# A helical minibinder against a Paraburkholderia LprI-like protein

Target sequence: MRSSALATASNPADVIATRSGLPASEVDAALSHCDANQMSMNLCAWRDQIVAEQKLEQVVKGKAAVSASCKAAIEKRLTAWKTRRDANCKKSASREWGGGSMLPTAVAMCKTAETERMSKAIEASGCRLAWAKR

Starting binder sequence: NEELELFKLRYAYYKMKLKQKGLFNKEIEELFKELEKKVKKGEKKEEIDEMFAELQEILAEEEPSAEEVIKLLKKVLKA

The predicted pose of the binder on its target:
Amino acid sequence: MRSSALATASNPADVIATRSGLPASEVDAALSHCDANQMSMNLCAWRDQIVAEQKLEQVVKGKAAVSASCKAAIEKRLTAWKTRRDANCKKSASREWGGGSMLPTAVAMCKTAETERMSKAIEASGCRLAWAKR
Amino acid sequence: NEELELFKLRYAYYKMKLKQKGLFNKEIEELFKELEKKVKKGEKKEEIDEMFAELQEILAEEEPSAEEVIKLLKKVLKA
């Protein structure tokens, strides 16, 4: 019995296995060869989204250490931004792919890109509101 | 034709990745159309599989370029 304590930041493969209900071995296999089939493409895109979202969380924590008011302002704006990201990515991916099998992959890739852009915007600015208007 | 369907799926996948990085252009599109013709003939299977693996590596670089992608695709077509 050698159960290790889990790290404070979850492994993206473990997050996927938990949320999808798929066996961890199936998730690991899919993540090892992203272009093998549609399922693998979906899971790798989802993994990349999780990684980008974890990075965003780390960036926000770094800014939050500056002051409590900075933390509160960022979190409030991020809630609104996330809703817009999700809606915009679904809209743009649906426009390109319709309801086809590639749609989940396209949505996840869009969210990844938008999340990476937000992380860079937050890193580049202090608590200025310029990034919050996006 | 399972190989052709997998090729089309992989093309769609990498096209999205290239578009996200601003690297997808008409020349790349035409080169993939030529590769599709090879797949339809059952030609260059291993070279095309290796090309997709190399494409993934190029896209993992910090600053990939369309020239790298074009060079890779042309190499496969010339072989």

The target was a lysozyme inhibitor LprI-like N-terminal domain-containing protein from Paraburkholderia. Its site combined a nonpolar surface, built around Met41, Trp97, Met102, Ala106 and Met109, with the acidic side chains of Asp35, in a loop, and Glu96, in a helix.

The 79-residue binder met this site with its first helix. Its Leu9, Ala12, Tyr13 and Met16 lay against the nonpolar surface, while its Lys17 and Gln20 reached target Met109. Binder Arg10 and Tyr14 engaged target Asp35, and binder Lys19 paired with target Glu96.

All structures and outcomes described here were computed by a prediction model, not measured in a laboratory.

## 1. L9M and Y14T

If L9M and Y14T were made, binding would probably be severely compromised. Binder Leu9 had rested against target Asn37, Gln38, Met41 and Met102, and binder Tyr14 had hydrogen-bonded to target Asp35. The variant could not be placed reliably on the target. Threonine was probably too short to replace the tyrosine's bond, and flexible methionine may have fitted less snugly than leucine.

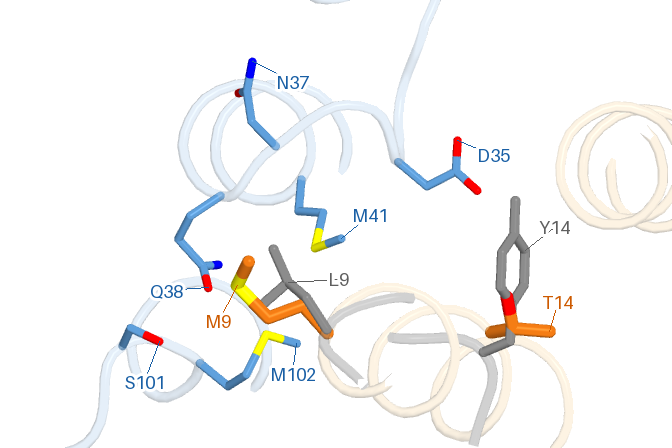
L9M and Y14T near target Asp35, Gln38, Met41 and Met102, with old side chains in gray, new ones in orange and target residues in blue. These views use one predicted model apiece and draw its polar contacts as dashes; the text follows the consensus of the predictions, so the two can differ.

## 2. L9F and M16Y

The L9F and M16Y changes were predicted to hurt binding badly. Binder Met16 had stretched across target Trp97, Met102, Thr105, Ala106 and Met109. With aromatic rings there and at position 9, no dependable binding mode emerged. Crowding was a plausible cause, though either ring could have been responsible.

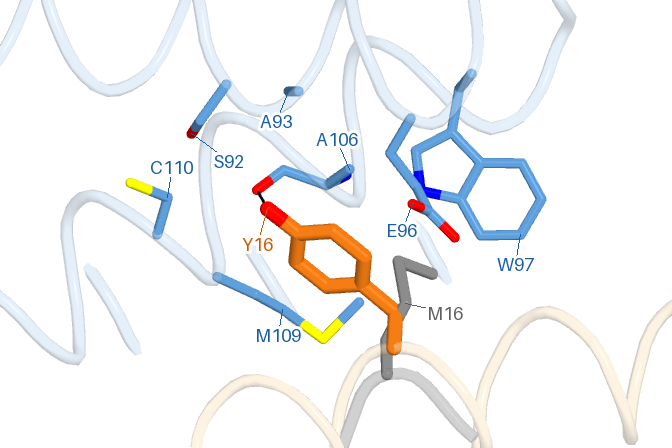
M16Y among target Glu96, Trp97, Ala106 and Met109.

## 3. Y13K and K17I

Variant Y13K with K17I gave a predicted loss of affinity. Binder Tyr13 had touched target Asp35, Met41, Thr105 and Met109. Lysine gave up this packing for a salt bridge to Asp35, while binder Arg10 lost its hold on that same aspartate. Binder Ile17 kept the contact with target Met109, and binder Ala12 gained one with target Met102. The new ion pair appeared merely to displace an old one, at the cost of a well-placed ring.

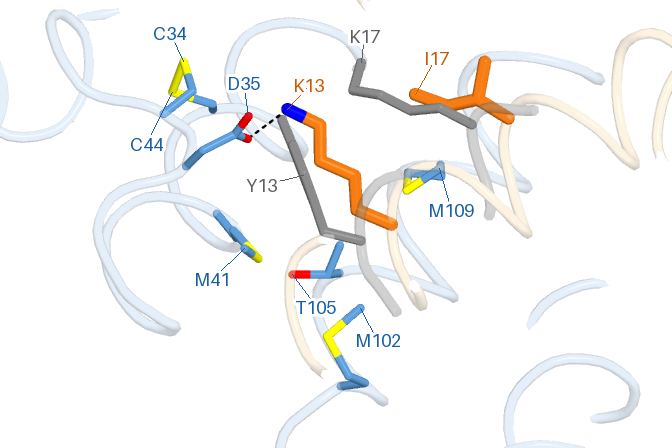
Y13K and K17I beside target Asp35, Met41, Thr105 and Met109.

## 4. Y13V and Q20A

With Y13V and Q20A, binding would probably be greatly weakened. Valine lacked the reach of binder Tyr13, and alanine could not make the hydrogen bond from binder Gln20 to the backbone of target Met109. The modelled complex became uncertain, and this variant alone could not distinguish the two losses.

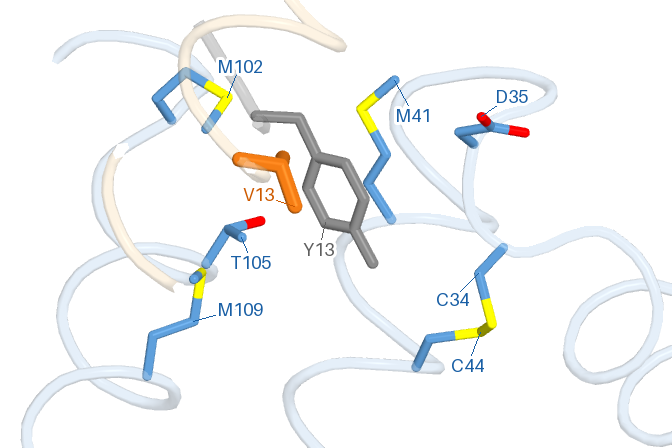
Y13V with target Asp35, Met41, Thr105 and Met109.

## 5. Y13L and M16V

The Y13L and M16V replacements sharply reduced predicted binding, and the binder found no settled position. Both new side chains were nonpolar but smaller than the originals, which together had spanned the target from Asp35 to Trp97. Hydrophobicity alone seemed insufficient, and valine's modest helix propensity may have added to the cost.

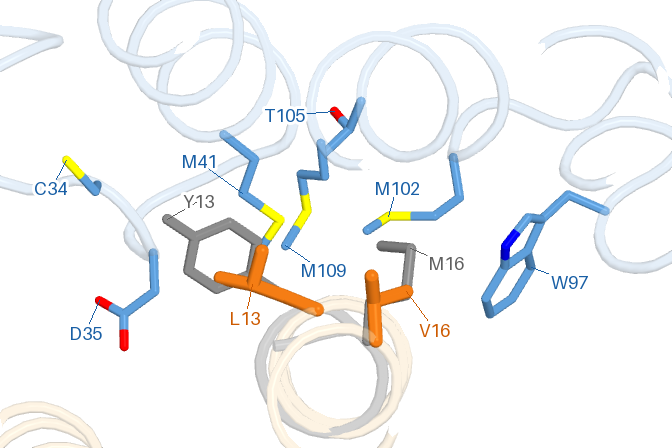
Y13L and M16V facing target Met41, Trp97, Met102 and Met109.

## 6. R10H and Y14R

Variant R10H with Y14R showed a large loss of predicted affinity. Binder Arg10 had held target Asp35 by both a salt bridge and a hydrogen bond to its backbone, with binder Tyr14 bonding to the same residue. No trustworthy arrangement remained. Histidine is shorter than arginine and mostly neutral, and an arginine one turn along the helix apparently could not restore the geometry.

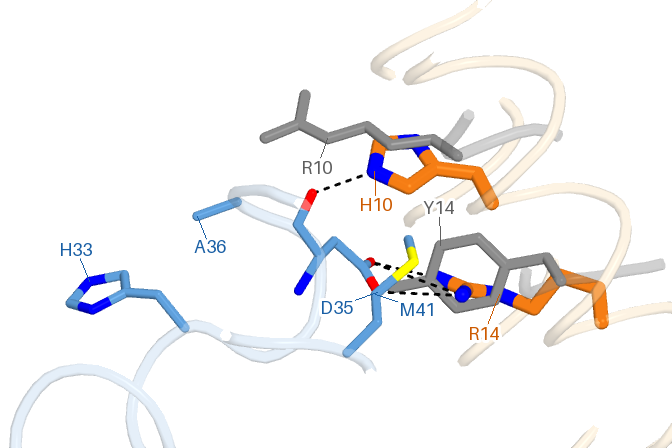
R10H and Y14R near target His33, Asp35, Ala36 and Met41.

## 7. E5Q and F24W

If E5Q and F24W were introduced, binding would probably be compromised. Neither binder position, 5 in the first helix or 24 in a loop, touched the target consistently before or after. The contacts did not explain the decline.

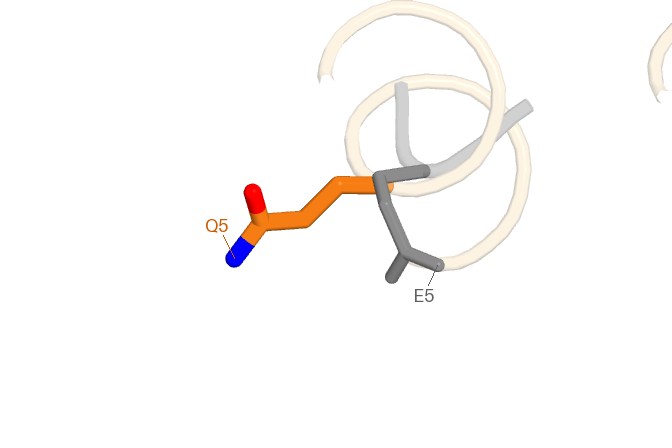
E5Q on the binder, with no target residue close enough to be drawn.

## 8. R10Y and Y13L

The R10Y and Y13L changes were expected to hurt binding severely. Tyrosine could not reproduce the salt bridge from binder Arg10 to target Asp35, and leucine again removed the broad ring at binder position 13. The binder's placement was unreliable, and either loss might have sufficed.

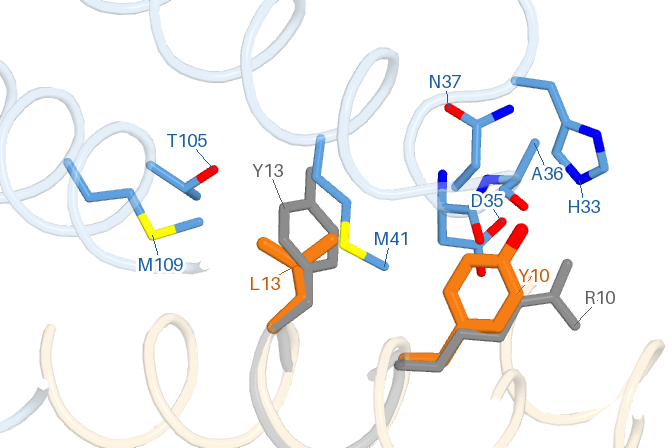
R10Y and Y13L laid onto the earlier design's pose, near target Asp35, Met41, Thr105 and Met109.

## 9. Q20A and S65T

Variant Q20A with S65T gave a predicted gain in affinity. Binder Ala20 gave up the glutamine's packing and hydrogen bond with target Met109, while binder loop position 65 made no lasting contact as serine or threonine. The contacts therefore did not account for the gain, although alanine's preference for helices may have helped.

Both replacements were carried forward in the best design so far. The result also suggested that Y13V had been the damaging change in variant 4.

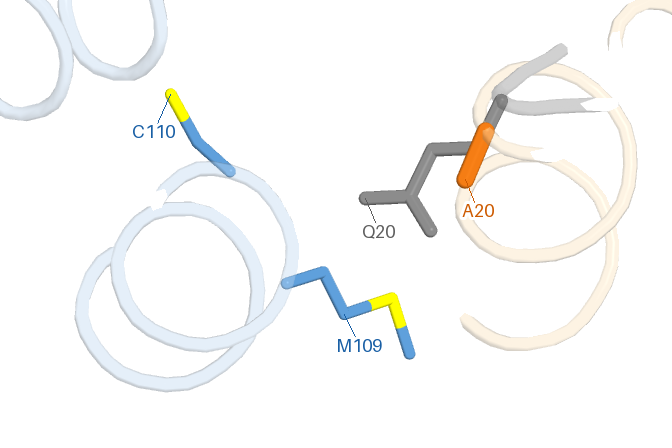
Q20A beside target Met109 and Cys110.

## 10. Y13K and K15R

Were Y13K and K15R added, binding would probably be heavily compromised. Binder Lys13 paired with target Asp35 and still touched Met109, but lost the tyrosine's contacts with target Cys34, Met41 and Thr105. Binder Tyr14 let go of Asp35, and binder Arg10 lost its bond to that residue's backbone. At binder position 15, arginine traded packing against target Trp97 for a salt bridge to target Glu96. As in variant 3, new ion pairs seemed poor compensation for lost packing and a disturbed polar network.

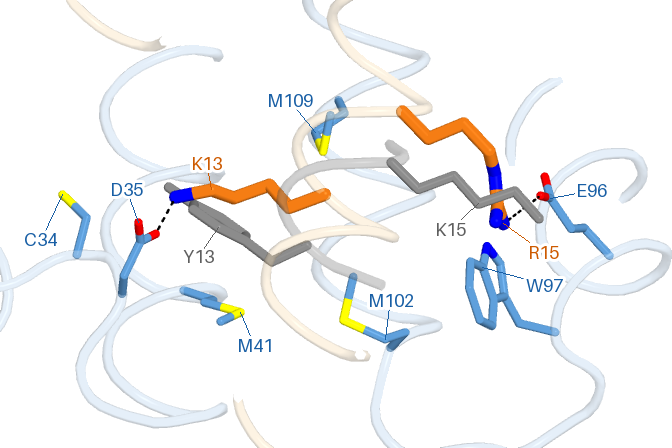
Y13K and K15R with target Asp35, Met41, Glu96, Trp97 and Met109.

## 11. A12D and M16I

The A12D and M16I changes were predicted to help binding, and both were kept in the best design so far. Binder Asp12 lay against target Trp97, as alanine had, without forming a salt bridge. Binder Ile16 retained target Trp97, Met102, Ala106 and Met109 but no longer reached Thr105. Isoleucine is close to methionine in volume and has less flexibility to lose on binding, which may have suited this surface. The gain could not be assigned to either replacement alone.

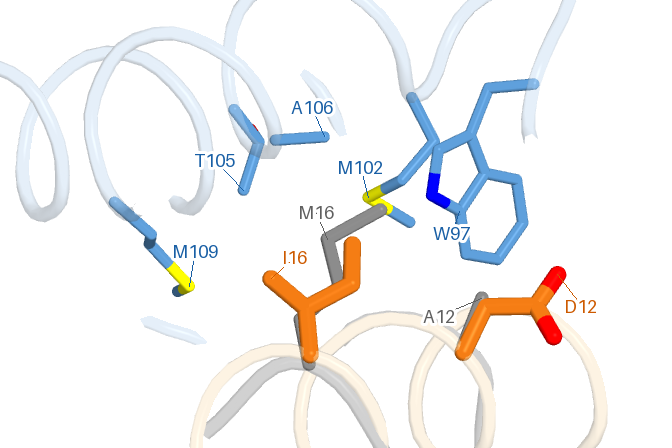
A12D and M16I against target Trp97, Met102, Ala106 and Met109.

## 12. K19E and V39L

Variant K19E with V39L brought a steep loss of predicted affinity and left the complex poorly defined. Binder Lys19 had formed a salt bridge with target Glu96, so glutamate would have set like charges side by side. Binder Val39, in the second helix, had no regular target contact, though an effect on the fold remained possible.

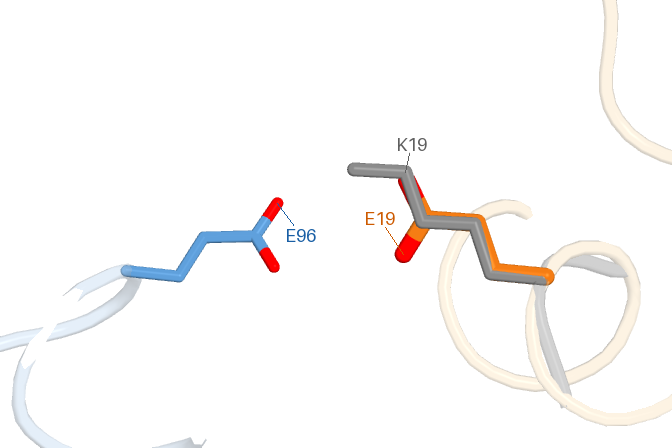
K19E laid onto the earlier design's pose, opposite target Glu96.

## 13. K19E and F24W

If K19E were combined with F24W, binding would probably be much poorer. Again no reliable complex formed once the partner of target Glu96 had its charge reversed. The shared replacement was the likelier cause, but F24W, in a binder loop, had also accompanied the decline in variant 7.

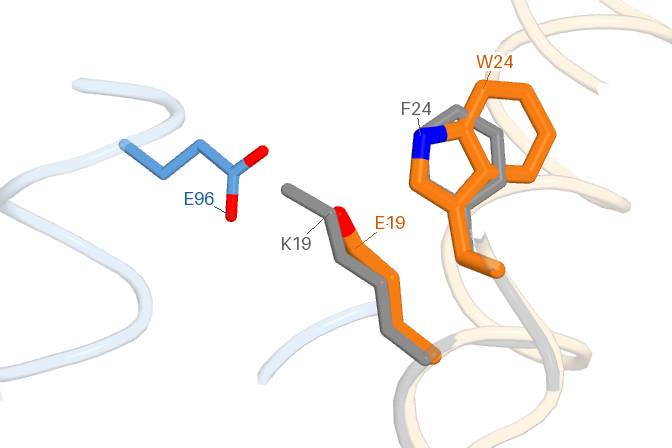
K19E and F24W superposed on the earlier design's pose, with target Glu96.

## 14. K19E and E57A

The K19E and E57A changes greatly hurt modelled binding, leaving the binder without a clear position. Binder Glu57, in the third helix, had made no persistent target contact. K19E had now fared alike with three different companions, which pointed to the charge reversal opposite target Glu96.

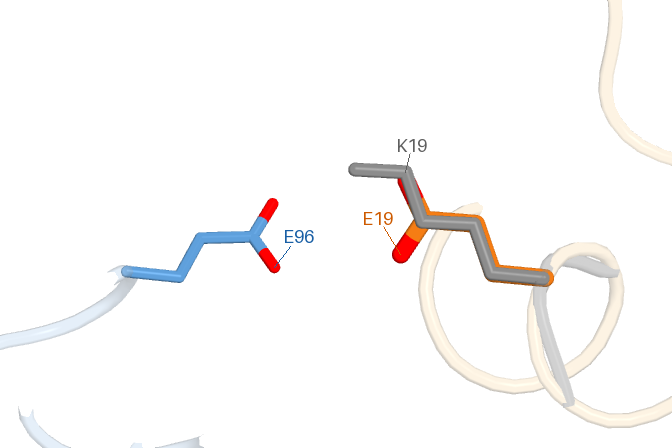
K19E near target Glu96, with the variant placed in the earlier design's pose.

## 15. Y13F and I16W

Variant Y13F with I16W produced a large predicted loss of affinity and no credible binding mode. Phenylalanine removed only the hydroxyl of binder Tyr13, whereas tryptophan added much bulk where binder Ile16 had fitted among target Trp97, Met102, Ala106 and Met109. Together with variant 2, this suggested limited room at position 16, although a role for the hydroxyl was not excluded.

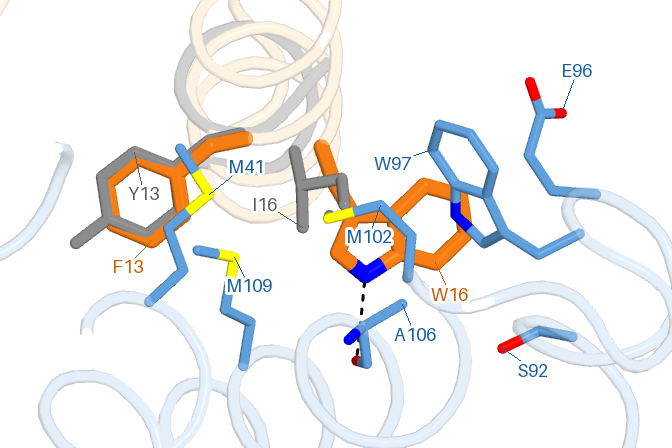
Y13F and I16W among target Met41, Trp97, Met102, Ala106 and Met109.

## 16. E29K and E57A

If E29K and E57A were made, binding would probably be about the same. These positions, in the binder's second and third helices, had no stable target contact in either form, and the replacements were not kept. The apparent tolerance of E57A strengthened the case against K19E in variant 14.

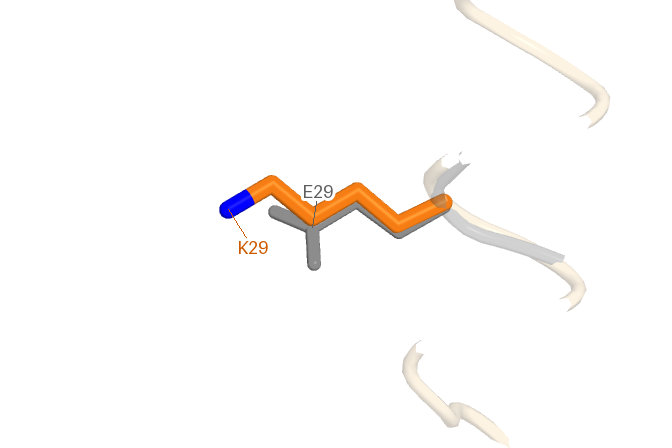
E29K on the binder, with no target residue near enough to show.

## 17. L9M and D12Q

The L9M and D12Q changes were predicted to hurt binding. Binder Met9 kept target Asn37, Gln38 and Met41 but lost Met102, which binder Gln12 now touched along with target Trp97. Binder Ala20 also came against target Met109. Added contacts were thus no guarantee of a better design. Branched leucine may have fitted better at position 9, or aspartate may have been preferable at 12.

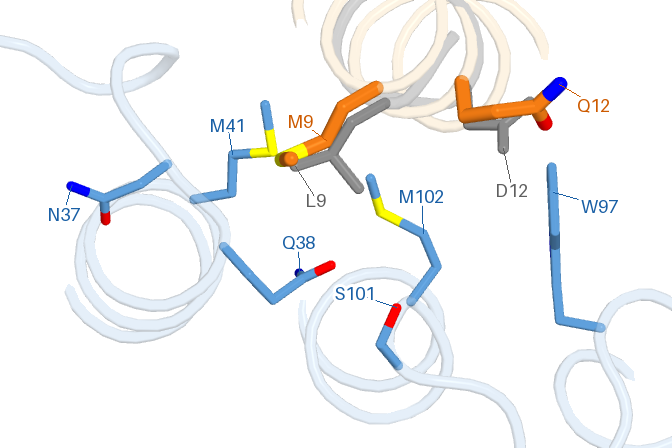
L9M and D12Q beside target Asn37, Gln38, Met41, Trp97 and Met102.

## 18. Y14F and I16M

Variant Y14F with I16M gave a large loss of predicted affinity. Binder Phe14 still touched target Asp35 but had no hydroxyl with which to bond to it. Binder Met16 met the same target residues as isoleucine had, while binder Lys15 lost contact with target Trp97. Since earlier designs had accommodated methionine, the missing hydrogen bond probably contributed, although the two effects were not separated.

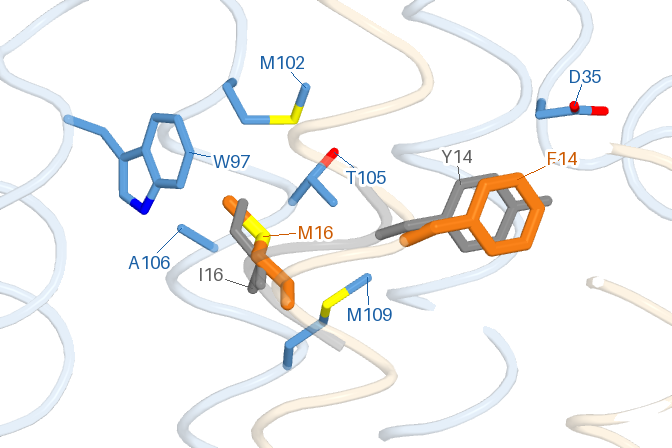
Y14F and I16M with target Asp35, Trp97, Met102 and Met109.

## The resulting design

The best design overall was variant 11, carrying A12D, M16I, Q20A and S65T. Its predicted binding was far better than that of the starting design, and its interface was modelled with confidence.

Final binder sequence: NEELELFKLRYDYYKIKLKAKGLFNKEIEELFKELEKKVKKGEKKEEIDEMFAELQEILAEEEPTAEEVIKLLKKVLKA

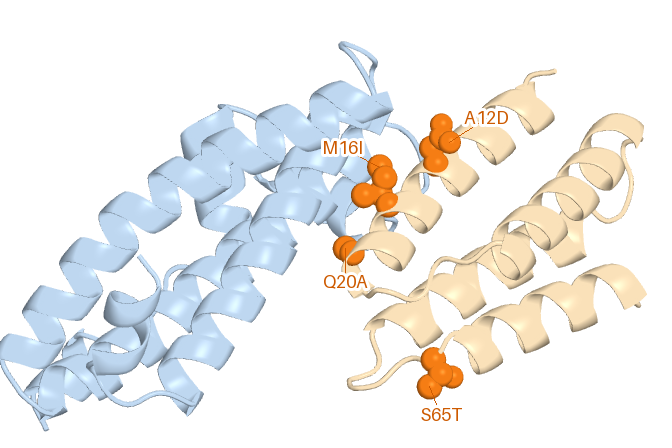
The whole final complex, with the target in pale blue, the binder in pale orange and side chains that differ from the start as orange spheres.

## What the target wanted from a binder

The predictions favored a helix with closely fitted packing residues: leucine at binder position 9 against target Met41 and Met102, tyrosine at 13 spanning target Asp35 to Met109, and a medium-sized nonpolar residue at 16 beside target Trp97. Isoleucine at 16 did best, in company with aspartate at 12. Alanine sufficed at binder position 20, where the hydrogen bond appeared dispensable.

Around this core, they favored specific partners for the target's acids. Binder Arg10 and the hydroxyl of binder Tyr14 held target Asp35, and binder Lys19 paired with target Glu96. In the final model, binder Lys17 also formed a salt bridge with target Asp48, and binder Lys15 leaned on target Trp97.

The predictions disfavored variants with an acid at binder position 19, a bulky ring at 16, a nonaromatic residue at 13, a substitute for Leu9, or altered partners for target Asp35. Because replacements always came in pairs, these preferences were inferences, firmest for keeping Tyr13 and avoiding a negative charge at position 19.